The target was a bacterial RidA family protein.

Target sequence: MKLEKDTRLFGVPWEDYPYVQASRVGETLYLSGQIAHDESGEIVGIGDMAAQMRQAYRNIGRLLAEYGASFDQIVDEMTFVTDMEAALACATEVRRDAYGGDPVVTSTLLQVAGLAFPDLLVEIRCTARLA

Starting binder sequence: SLEMFQEMYEFLTKALLEIDKFSQEEMRELAEILIGVFKALEEASKEEQEAKEKAIEALREMLESGEDIDIYKLWDLTILAINYARRVIKKLEQ

Backbone model:
Amino acid sequence: MKLEKDTRLFGVPWEDYPYVQASRVGETLYLSGQIAHDESGEIVGIGDMAAQMRQAYRNIGRLLAEYGASFDQIVDEMTFVTDMEAALACATEVRRDAYGGDPVVTSTLLQVAGLAFPDLLVEIRCTARLA
Amino acid sequence: SLEMFQEMYEFLTKALLEIDKFSQEEMRELAEILIGVFKALEEASKEEQEAKEKAIEALREMLESGEDIDIYKLWDLTILAINYARRVIKKLEQ
Repeated sequence: MKLEKDTRLFGVPWEDYPYVQASRVGETLYLSGQIAHDESGEIVGIGDMAAQMRQAYRNIGRLLAEYGASFDQIVDEMTFVTDMEAALACATEVRRDAYGGDPVVTSTLLQVAGLAFPDLLVEIRCTARLA
Repeated sequence: SLEMFQEMYEFLTKALLEIDKFSQEEMRELAEILIGVFKALEEASKEEQEAKEKAIEALREMLESGEDIDIYKLWDLTILAINYARRVIKKLEQ
């Protein structure tokens, strides 16, 4: 049985790649991991973990808006960082700012050896429920 | 009313989708609208009340400075307004 998907491309010049930024399957919305790129594709906040987390959450917020959704509909997030001490120093404040209060989501925070580009410090993967 | 907050939510999400293309005049207009949105959300938790007060102060400073509005500050405040409007809608729907 084939799964039906509601997929959308968002703001990245990857038109030749078979990847999407978000995929809706039924009432579940899967977001590709978001990094600290801006609308032009530039990585911002180089060397600044908090700035990169804020940009990743900004990108998540925009993807959610494509589906008429907001942060309250996120049920799970995974955060991949290259520097755990830097991440722990800022994550509580950054996440409270993004969610507008204490997040009510399941969360995994992992340190990894690296991300897709050498200047990336963080990547955040979210799953949301639209209903 | 539920309808009013639903229309507010829909407006804000559409604005967010195009915010990177706004002129400075459009950004100022959105900032004024956001002040009204945050004021309409008076039934907030203690944490939300403090965040809304800081948001209103930041928006007023943007409008009073006479300088170009920082798109990323406006963007973050638009996301925050969307989050709070959704919470009000959810509360009204029980």

All structures and binding effects described here were predicted by computation, and none was measured in an experiment.

## Design 1

Editing Leu17 to Val, in the binder's first helix, greatly increased predicted affinity over the start. Both residues lay against target Ala65 and Glu66 and made a backbone hydrogen bond to Arg62, so their own contacts did not explain the gain. The shorter side chain may have let the helix settle differently, as binder Tyr9 moved a hydrogen bond from the backbone of target Ala69 to that of Ser70. This design became the running best.

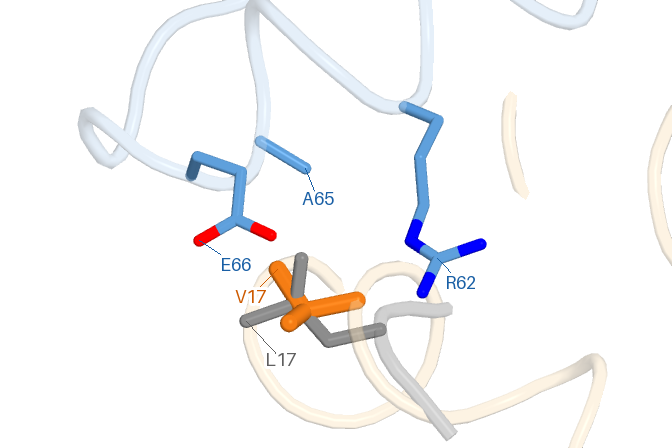
Binder Leu17 (gray) to Val (orange), with target Arg62, Ala65 and Glu66 in blue. Here and below, any dashes link polar atoms that lie close in one sampled model; the text follows the consensus of the predictions, so the two can differ.

## Design 2

Asn83 to Ser and Tyr84 to Lys, in the binder's fourth helix, had a strongly negative predicted effect. The Asn83 amide had hydrogen-bonded to the target backbone at Phe71, Ala98 and Tyr99, which the shorter serine scarcely reached. Lys84 gained a bond to the backbone of target Gly100, apparently too little to compensate. Neither edit was kept.

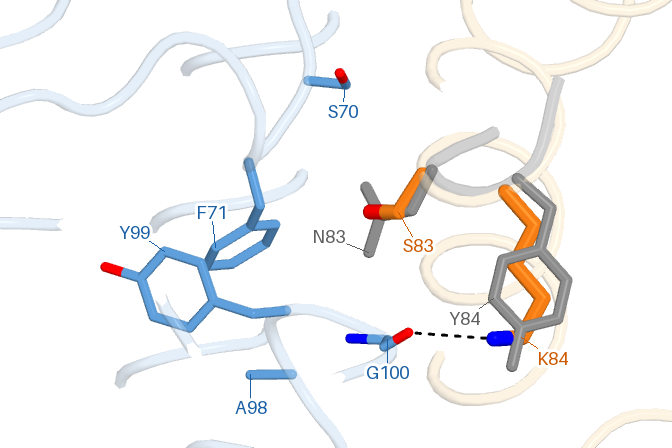
Asn83 to Ser and Tyr84 to Lys, with target Phe71, Ala98, Tyr99 and Gly100.

## Design 3

With Val17 to Asp and Asp20 to Tyr, the binder was far less likely to bind, by the model, and could not be placed reliably. Asp17 would have put a negative charge beside target Glu66, while Tyr20 could not keep the salt bridge to target Arg62. Either might have mattered, and both were dropped.

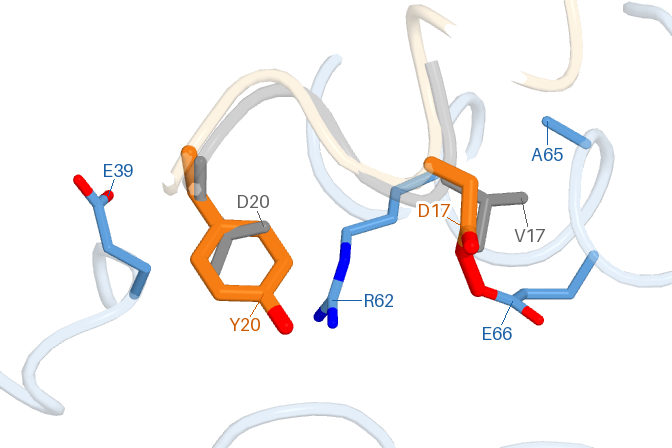
Val17 to Asp and Asp20 to Tyr, near target Glu39, Arg62, Ala65 and Glu66.

## Design 4

The binder edits Leu16 to Glu and Trp75 to Tyr were predicted to be very harmful. Leu16 had rested on target Arg62 and Ala65, and Trp75 on target Glu39, Arg58 and Arg62. No dependable complex emerged, perhaps because a carboxylate and a smaller ring covered this patch poorly. The running best stood.

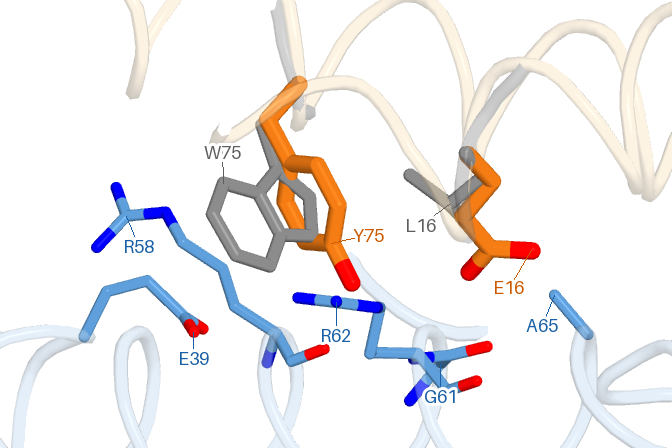
Leu16 to Glu and Trp75 to Tyr, overlaid on the earlier pose beside target Glu39, Arg58, Arg62 and Ala65.

## Design 5

Predicted affinity increased with Asp20 to Ala and Tyr72 to Gln. Binder Ala20 gave up the salt bridge to target Arg62 but still touched Glu39, now without placing two acids together. In the fourth helix, Gln72 kept the contact with target Arg58, added a backbone hydrogen bond to it and bonded to target Gln55. Either charge relief or the new bonds could have helped, and both edits were carried forward.

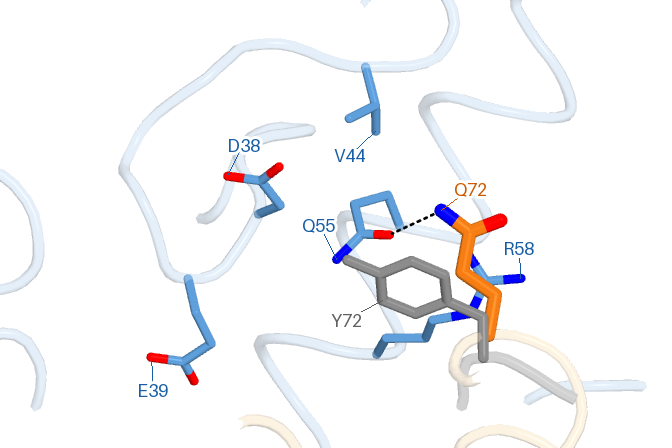
Tyr72 to Gln, with target Asp38, Glu39, Val44, Gln55 and Arg58.

## Design 6

Ala20 to Val left predicted affinity about the same. The larger side chain reached target Arg62 as well as Glu39, while contacts elsewhere were both gained and lost. The extra nonpolar surface seemed to offer no net benefit, and the binder retained Ala20.

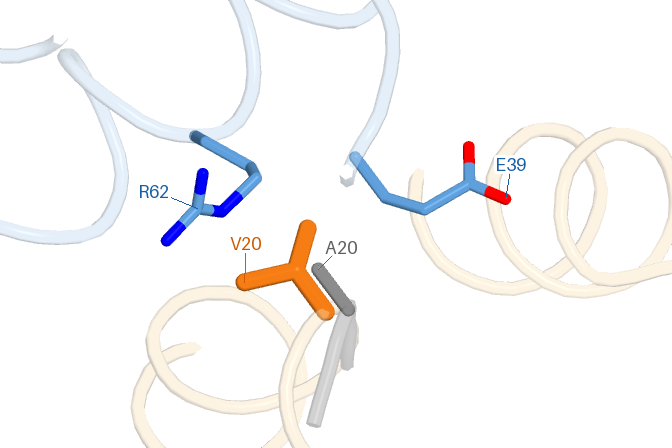
Ala20 to Val, beside target Glu39 and Arg62.

## Design 7

Together, Leu16 to Ile and Val17 to Tyr were expected to reduce affinity sharply. The original pair had fitted against the target helix at Arg62, Ala65 and Glu66. The variant had no trustworthy placement, so crowding by the tyrosine ring or a poor fit of the β-branched isoleucine remained guesses. Both edits were discarded.

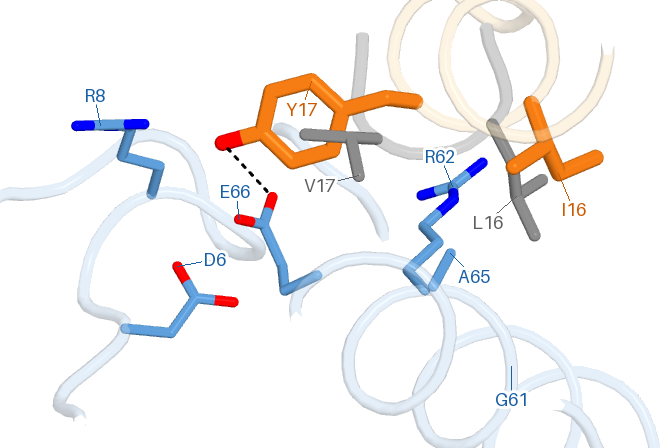
Leu16 to Ile and Val17 to Tyr, with target Gly61, Arg62, Ala65 and Glu66.

## Design 8

The predicted effect of Val17 to His and Asp76 to Trp was strongly negative, and neither was kept. Tryptophan could not replace the salt bridge from binder Asp76 to target Arg58, and histidine brought a larger, polar ring to valine's place by target Ala65 and Glu66. Both were plausible causes, but the binding geometry was too uncertain to tell.

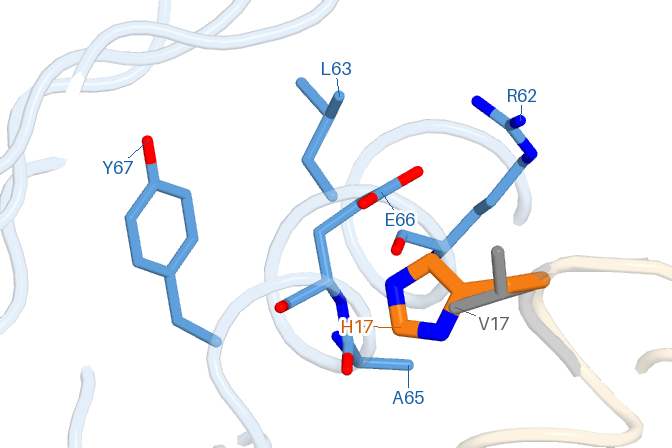
Val17 to His, superimposed on the earlier pose near target Arg62, Ala65 and Glu66.

## Design 9

Glu48 to Lys and Gln72 to Tyr were predicted to be harmless, though no improvement. Binder position 48, in a loop, made no lasting target contact with either charge. Tyr72 still lay against target Arg58 but lacked glutamine's hydrogen bonds to Gln55 and Arg58, suggesting that those bonds were dispensable. The running best was unchanged.

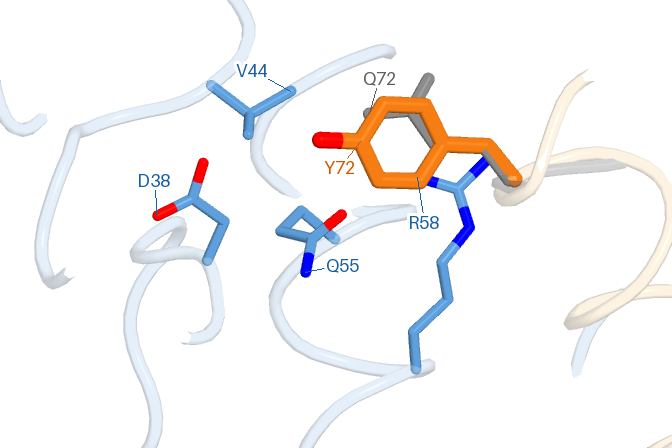
Gln72 to Tyr, with target Asp38, Val44, Gln55 and Arg58.

## Design 10

Val17 to Gly with Asn83 to Ile caused a large decrease in predicted affinity, leaving no credible bound arrangement. Glycine removed the side chain that had met target Ala65 and Glu66, and it also tends to weaken helices. Isoleucine had no amide to bond with the target backbone at Phe71 and Ala98. Either loss could have contributed, and the pair was dropped.

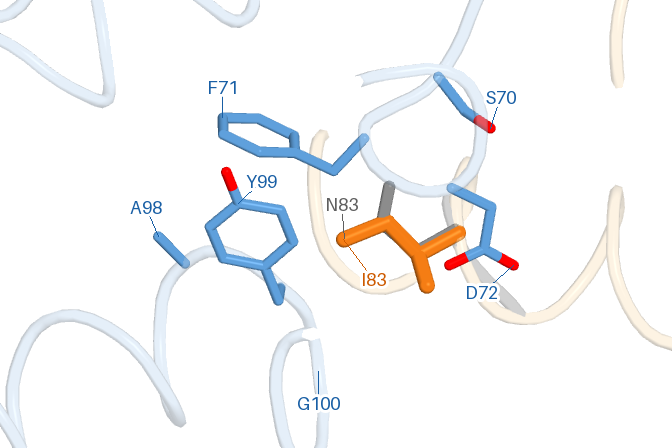
Asn83 to Ile, set onto the earlier pose beside target Phe71, Ala98 and Tyr99.

## Design 11

Gln72 to Tyr and Arg86 to Tyr were expected to enhance affinity. Binder Tyr72 stayed against target Arg58 and now hydrogen-bonded to Glu39. Farther along the fourth helix, Tyr86 lost arginine's hydrogen bond to target Gln73 but spread across target Ser70, Asp72 and Gln73. Since Tyr72 had made little difference in design 9, the ring at 86 seemed the likelier contributor, although it was not tested alone. Both edits entered the running best.

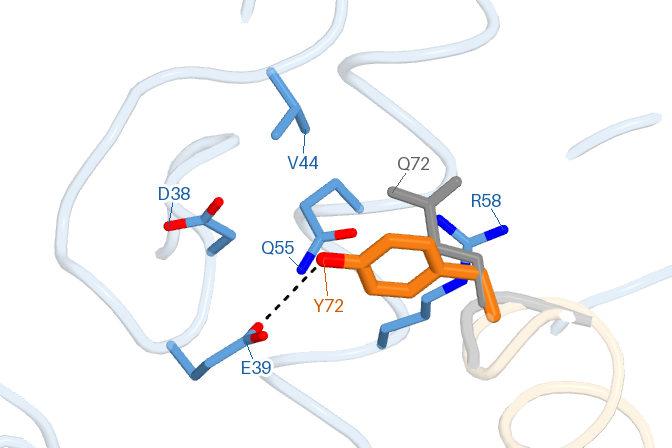
Gln72 to Tyr, among target Asp38, Glu39, Val44, Gln55 and Arg58.

## Design 12

A binder carrying Ile82 to Val and Arg87 to Lys was much less likely to bind, by the model. Val82 preserved the contact with target Ser70. Arg87, however, had formed a salt bridge with target Asp72 and hydrogen bonds to the backbone of Tyr99 and Gly100, and lysine only grazed these residues. Positive charge alone probably could not replace the branched guanidinium group. Neither edit was retained.

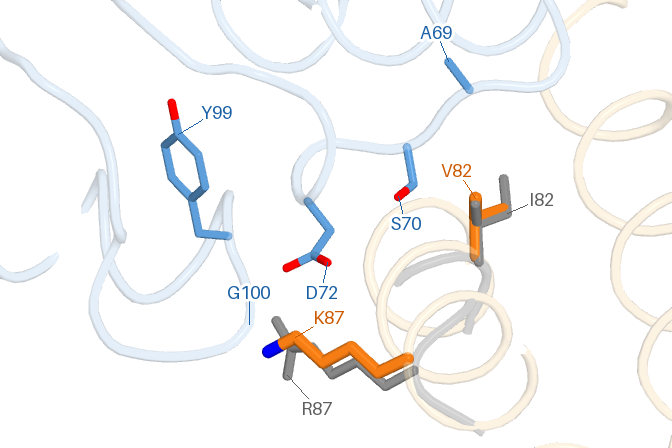
Ile82 to Val and Arg87 to Lys, with target Ser70, Asp72, Tyr99 and Gly100.

## Design 13

Leu16 to Tyr and Trp75 to Gln had a positive predicted effect. Binder Tyr16 kept leucine's contacts with target Gly61, Arg62 and Ala65 and hydrogen-bonded to the Arg58 backbone, as Trp75 had done before. The smaller Gln75 touched only target Arg58, and binder Tyr72 traded its bond to target Glu39 for one to Asp38 and a contact with Val44. The edits may have been complementary, with one making room for the other. Both were carried forward.

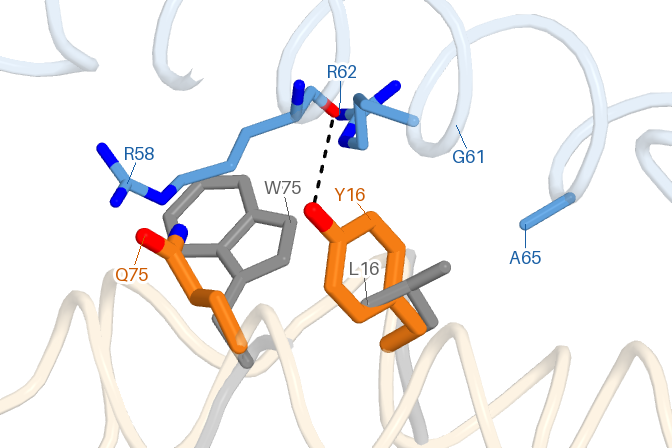
Leu16 to Tyr and Trp75 to Gln, beside target Arg58, Gly61, Arg62 and Ala65.

## Design 14

Predicted affinity decreased steeply with Tyr16 to Gln and Asn83 to Met. The binder lost both the ring lying along the target helix and the amide bonded to the backbone of target Phe71 and Ala98. No reliable structure was available to show which mattered more, and the running best stood.

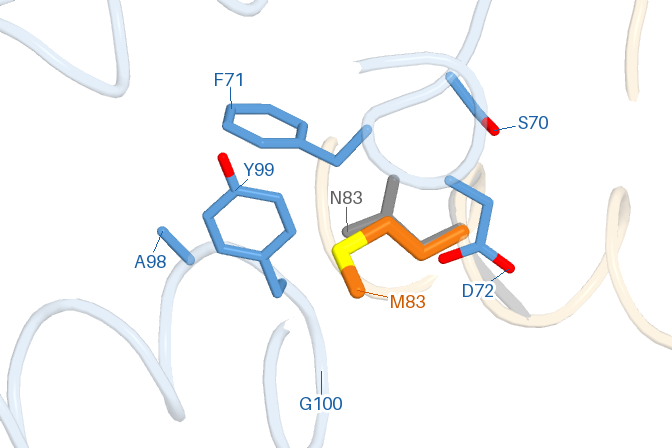
Asn83 to Met, overlaid on the earlier pose with target Phe71, Ala98 and Tyr99.

## Design 15

Glu48 to Arg and Arg87 to Val were predicted to be highly harmful and were not kept. Binder residue 48 only skimmed the target loop around Gly100, before and after. Val87 lost the salt bridge to target Asp72 and the bonds to the Tyr99 and Gly100 backbone. As in design 12, removing Arg87 was the more plausible cause.

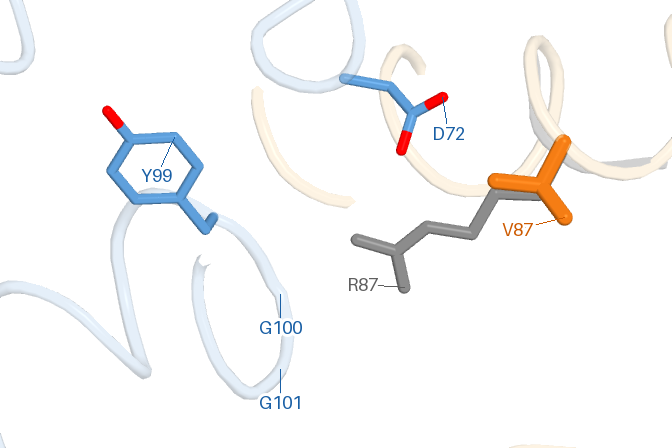
Arg87 to Val, with target Asp72, Tyr99, Gly100 and Gly101.

## Design 16

Tyr16 to Leu, paired with Gln75 to Phe, was expected to reduce affinity. Binder Leu16 still met target Arg62 and Ala65 but lost the Gly61 contact and the hydrogen bond to the Arg58 backbone. Phe75 leaned on target Arg58 with no side-chain donor to replace that bond, which may explain the decline. Both edits were set aside.

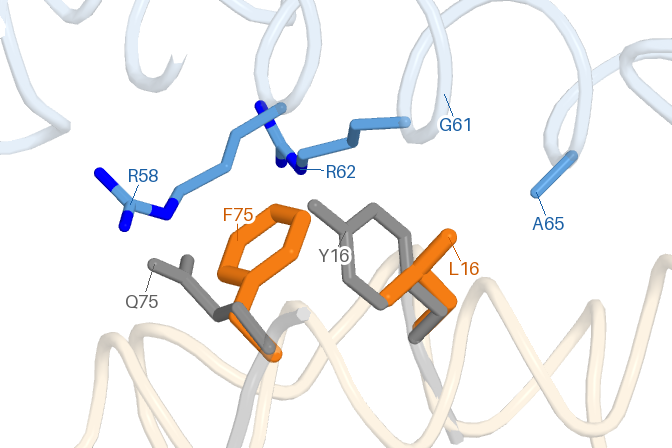
Tyr16 to Leu and Gln75 to Phe, near target Arg58, Gly61, Arg62 and Ala65.

## Design 17

The predicted effect of Thr13 to Ile and Leu80 to Ala was roughly neutral. In the binder's first helix, Ile13 touched target Gly68 in addition to Ala65. Leu80 had only brushed target Asp97 and Gly100, so shortening it probably cost little. The running best kept Thr13 and Leu80.

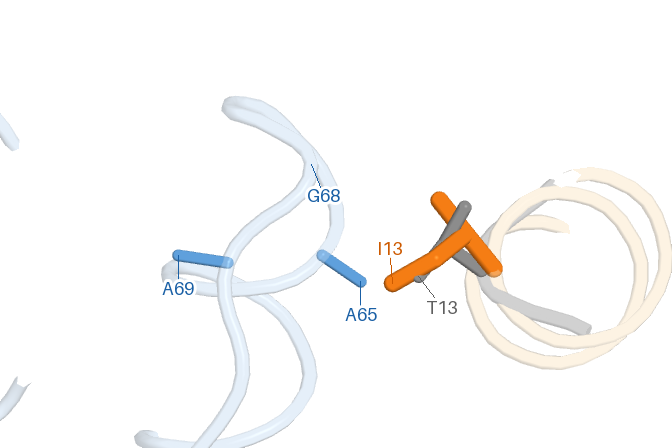
Thr13 to Ile, with target Ala65, Gly68 and Ala69.

## Design 18

Tyr72 to Phe made no appreciable difference to predicted affinity. Removing the hydroxyl ended the hydrogen bond to target Asp38, while the ring stayed against Val44 and Arg58. That bond therefore seemed to contribute little. The binder kept Tyr72.

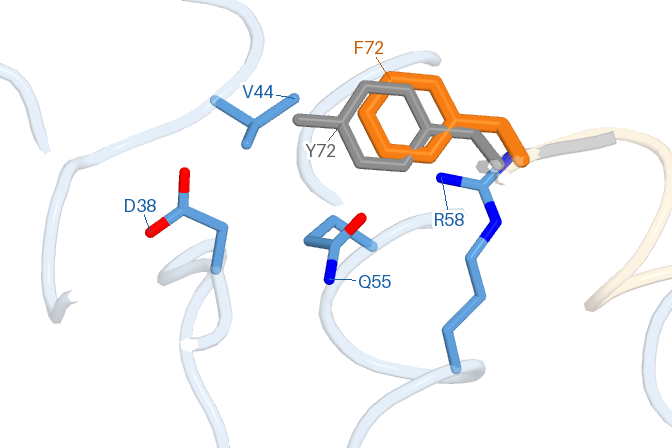
Tyr72 to Phe, beside target Asp38, Val44, Gln55 and Arg58.

## Design 19

With Gln75 to Glu and Tyr84 to Phe, predicted affinity decreased. Binder Glu75 added salt bridges to target Arg58 and Arg62, and Phe84 preserved the contact with target Gly100, so the contacts did not account for the result. The cost of partly burying a carboxylate next to binder Asp76 was one possibility. Neither edit was adopted.

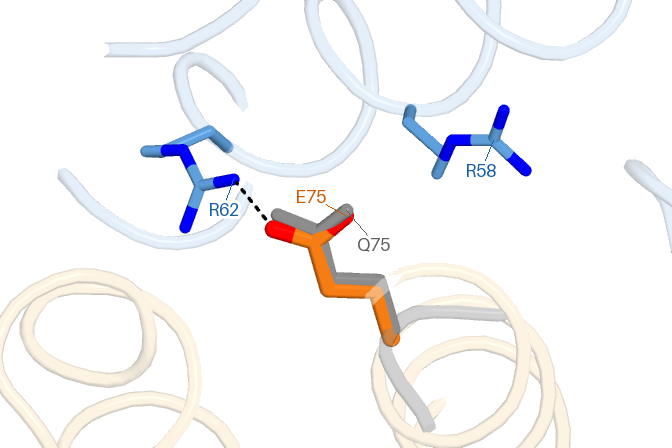
Gln75 to Glu, with target Arg58 and Arg62.

## The overall best and what the predictions favored

Design 13 ranked highest in the series, with predicted affinity far above the start and a confidently modelled interface. Its net edits were Leu16 to Tyr, Leu17 to Val, Asp20 to Ala, Trp75 to Gln and Arg86 to Tyr.

Final binder sequence: SLEMFQEMYEFLTKAYVEIAKFSQEEMRELAEILIGVFKALEEASKEEQEAKEKAIEALREMLESGEDIDIYKLQDLTILAINYAYRVIKKLEQ

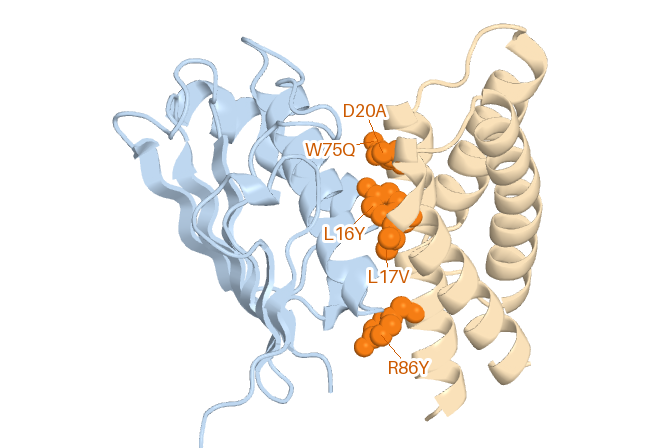
The whole final complex, with the target pale blue, the binder pale orange and side chains that differ from the start as orange spheres.

Along the target helix from Arg58 to Glu66, the predictions favored a compact, nonpolar valine at binder position 17, the only gain traced to a single edit. They also favored Tyr16 paired with Gln75, which covered the helix and bonded to its backbone. Alanine or valine suited binder position 20, beside target Glu39. Around target Arg58, binder Asp76 supplied a salt bridge, while position 72 accepted tyrosine, phenylalanine or glutamine.

At the target patch formed by Ser70 to Gln73 and Ala98 to Gly100, the predictions favored precise polar contacts: an amide at binder Asn83 for the target backbone, and a guanidinium at binder Arg87 for both the backbone and target Asp72. A tyrosine ring at binder position 86 appeared to suit the adjoining surface.

The predictions argued against replacing binder Asn83 or Arg87, even with serine or lysine respectively, and against aspartate, bulky rings or glycine at position 17. They also disfavored the designs with glutamate or glutamine at 16, tryptophan at 76, or glutamate at 75 despite its added salt bridges. All these cautions came from paired edits, so they were firmest where different pairs pointed to the same position.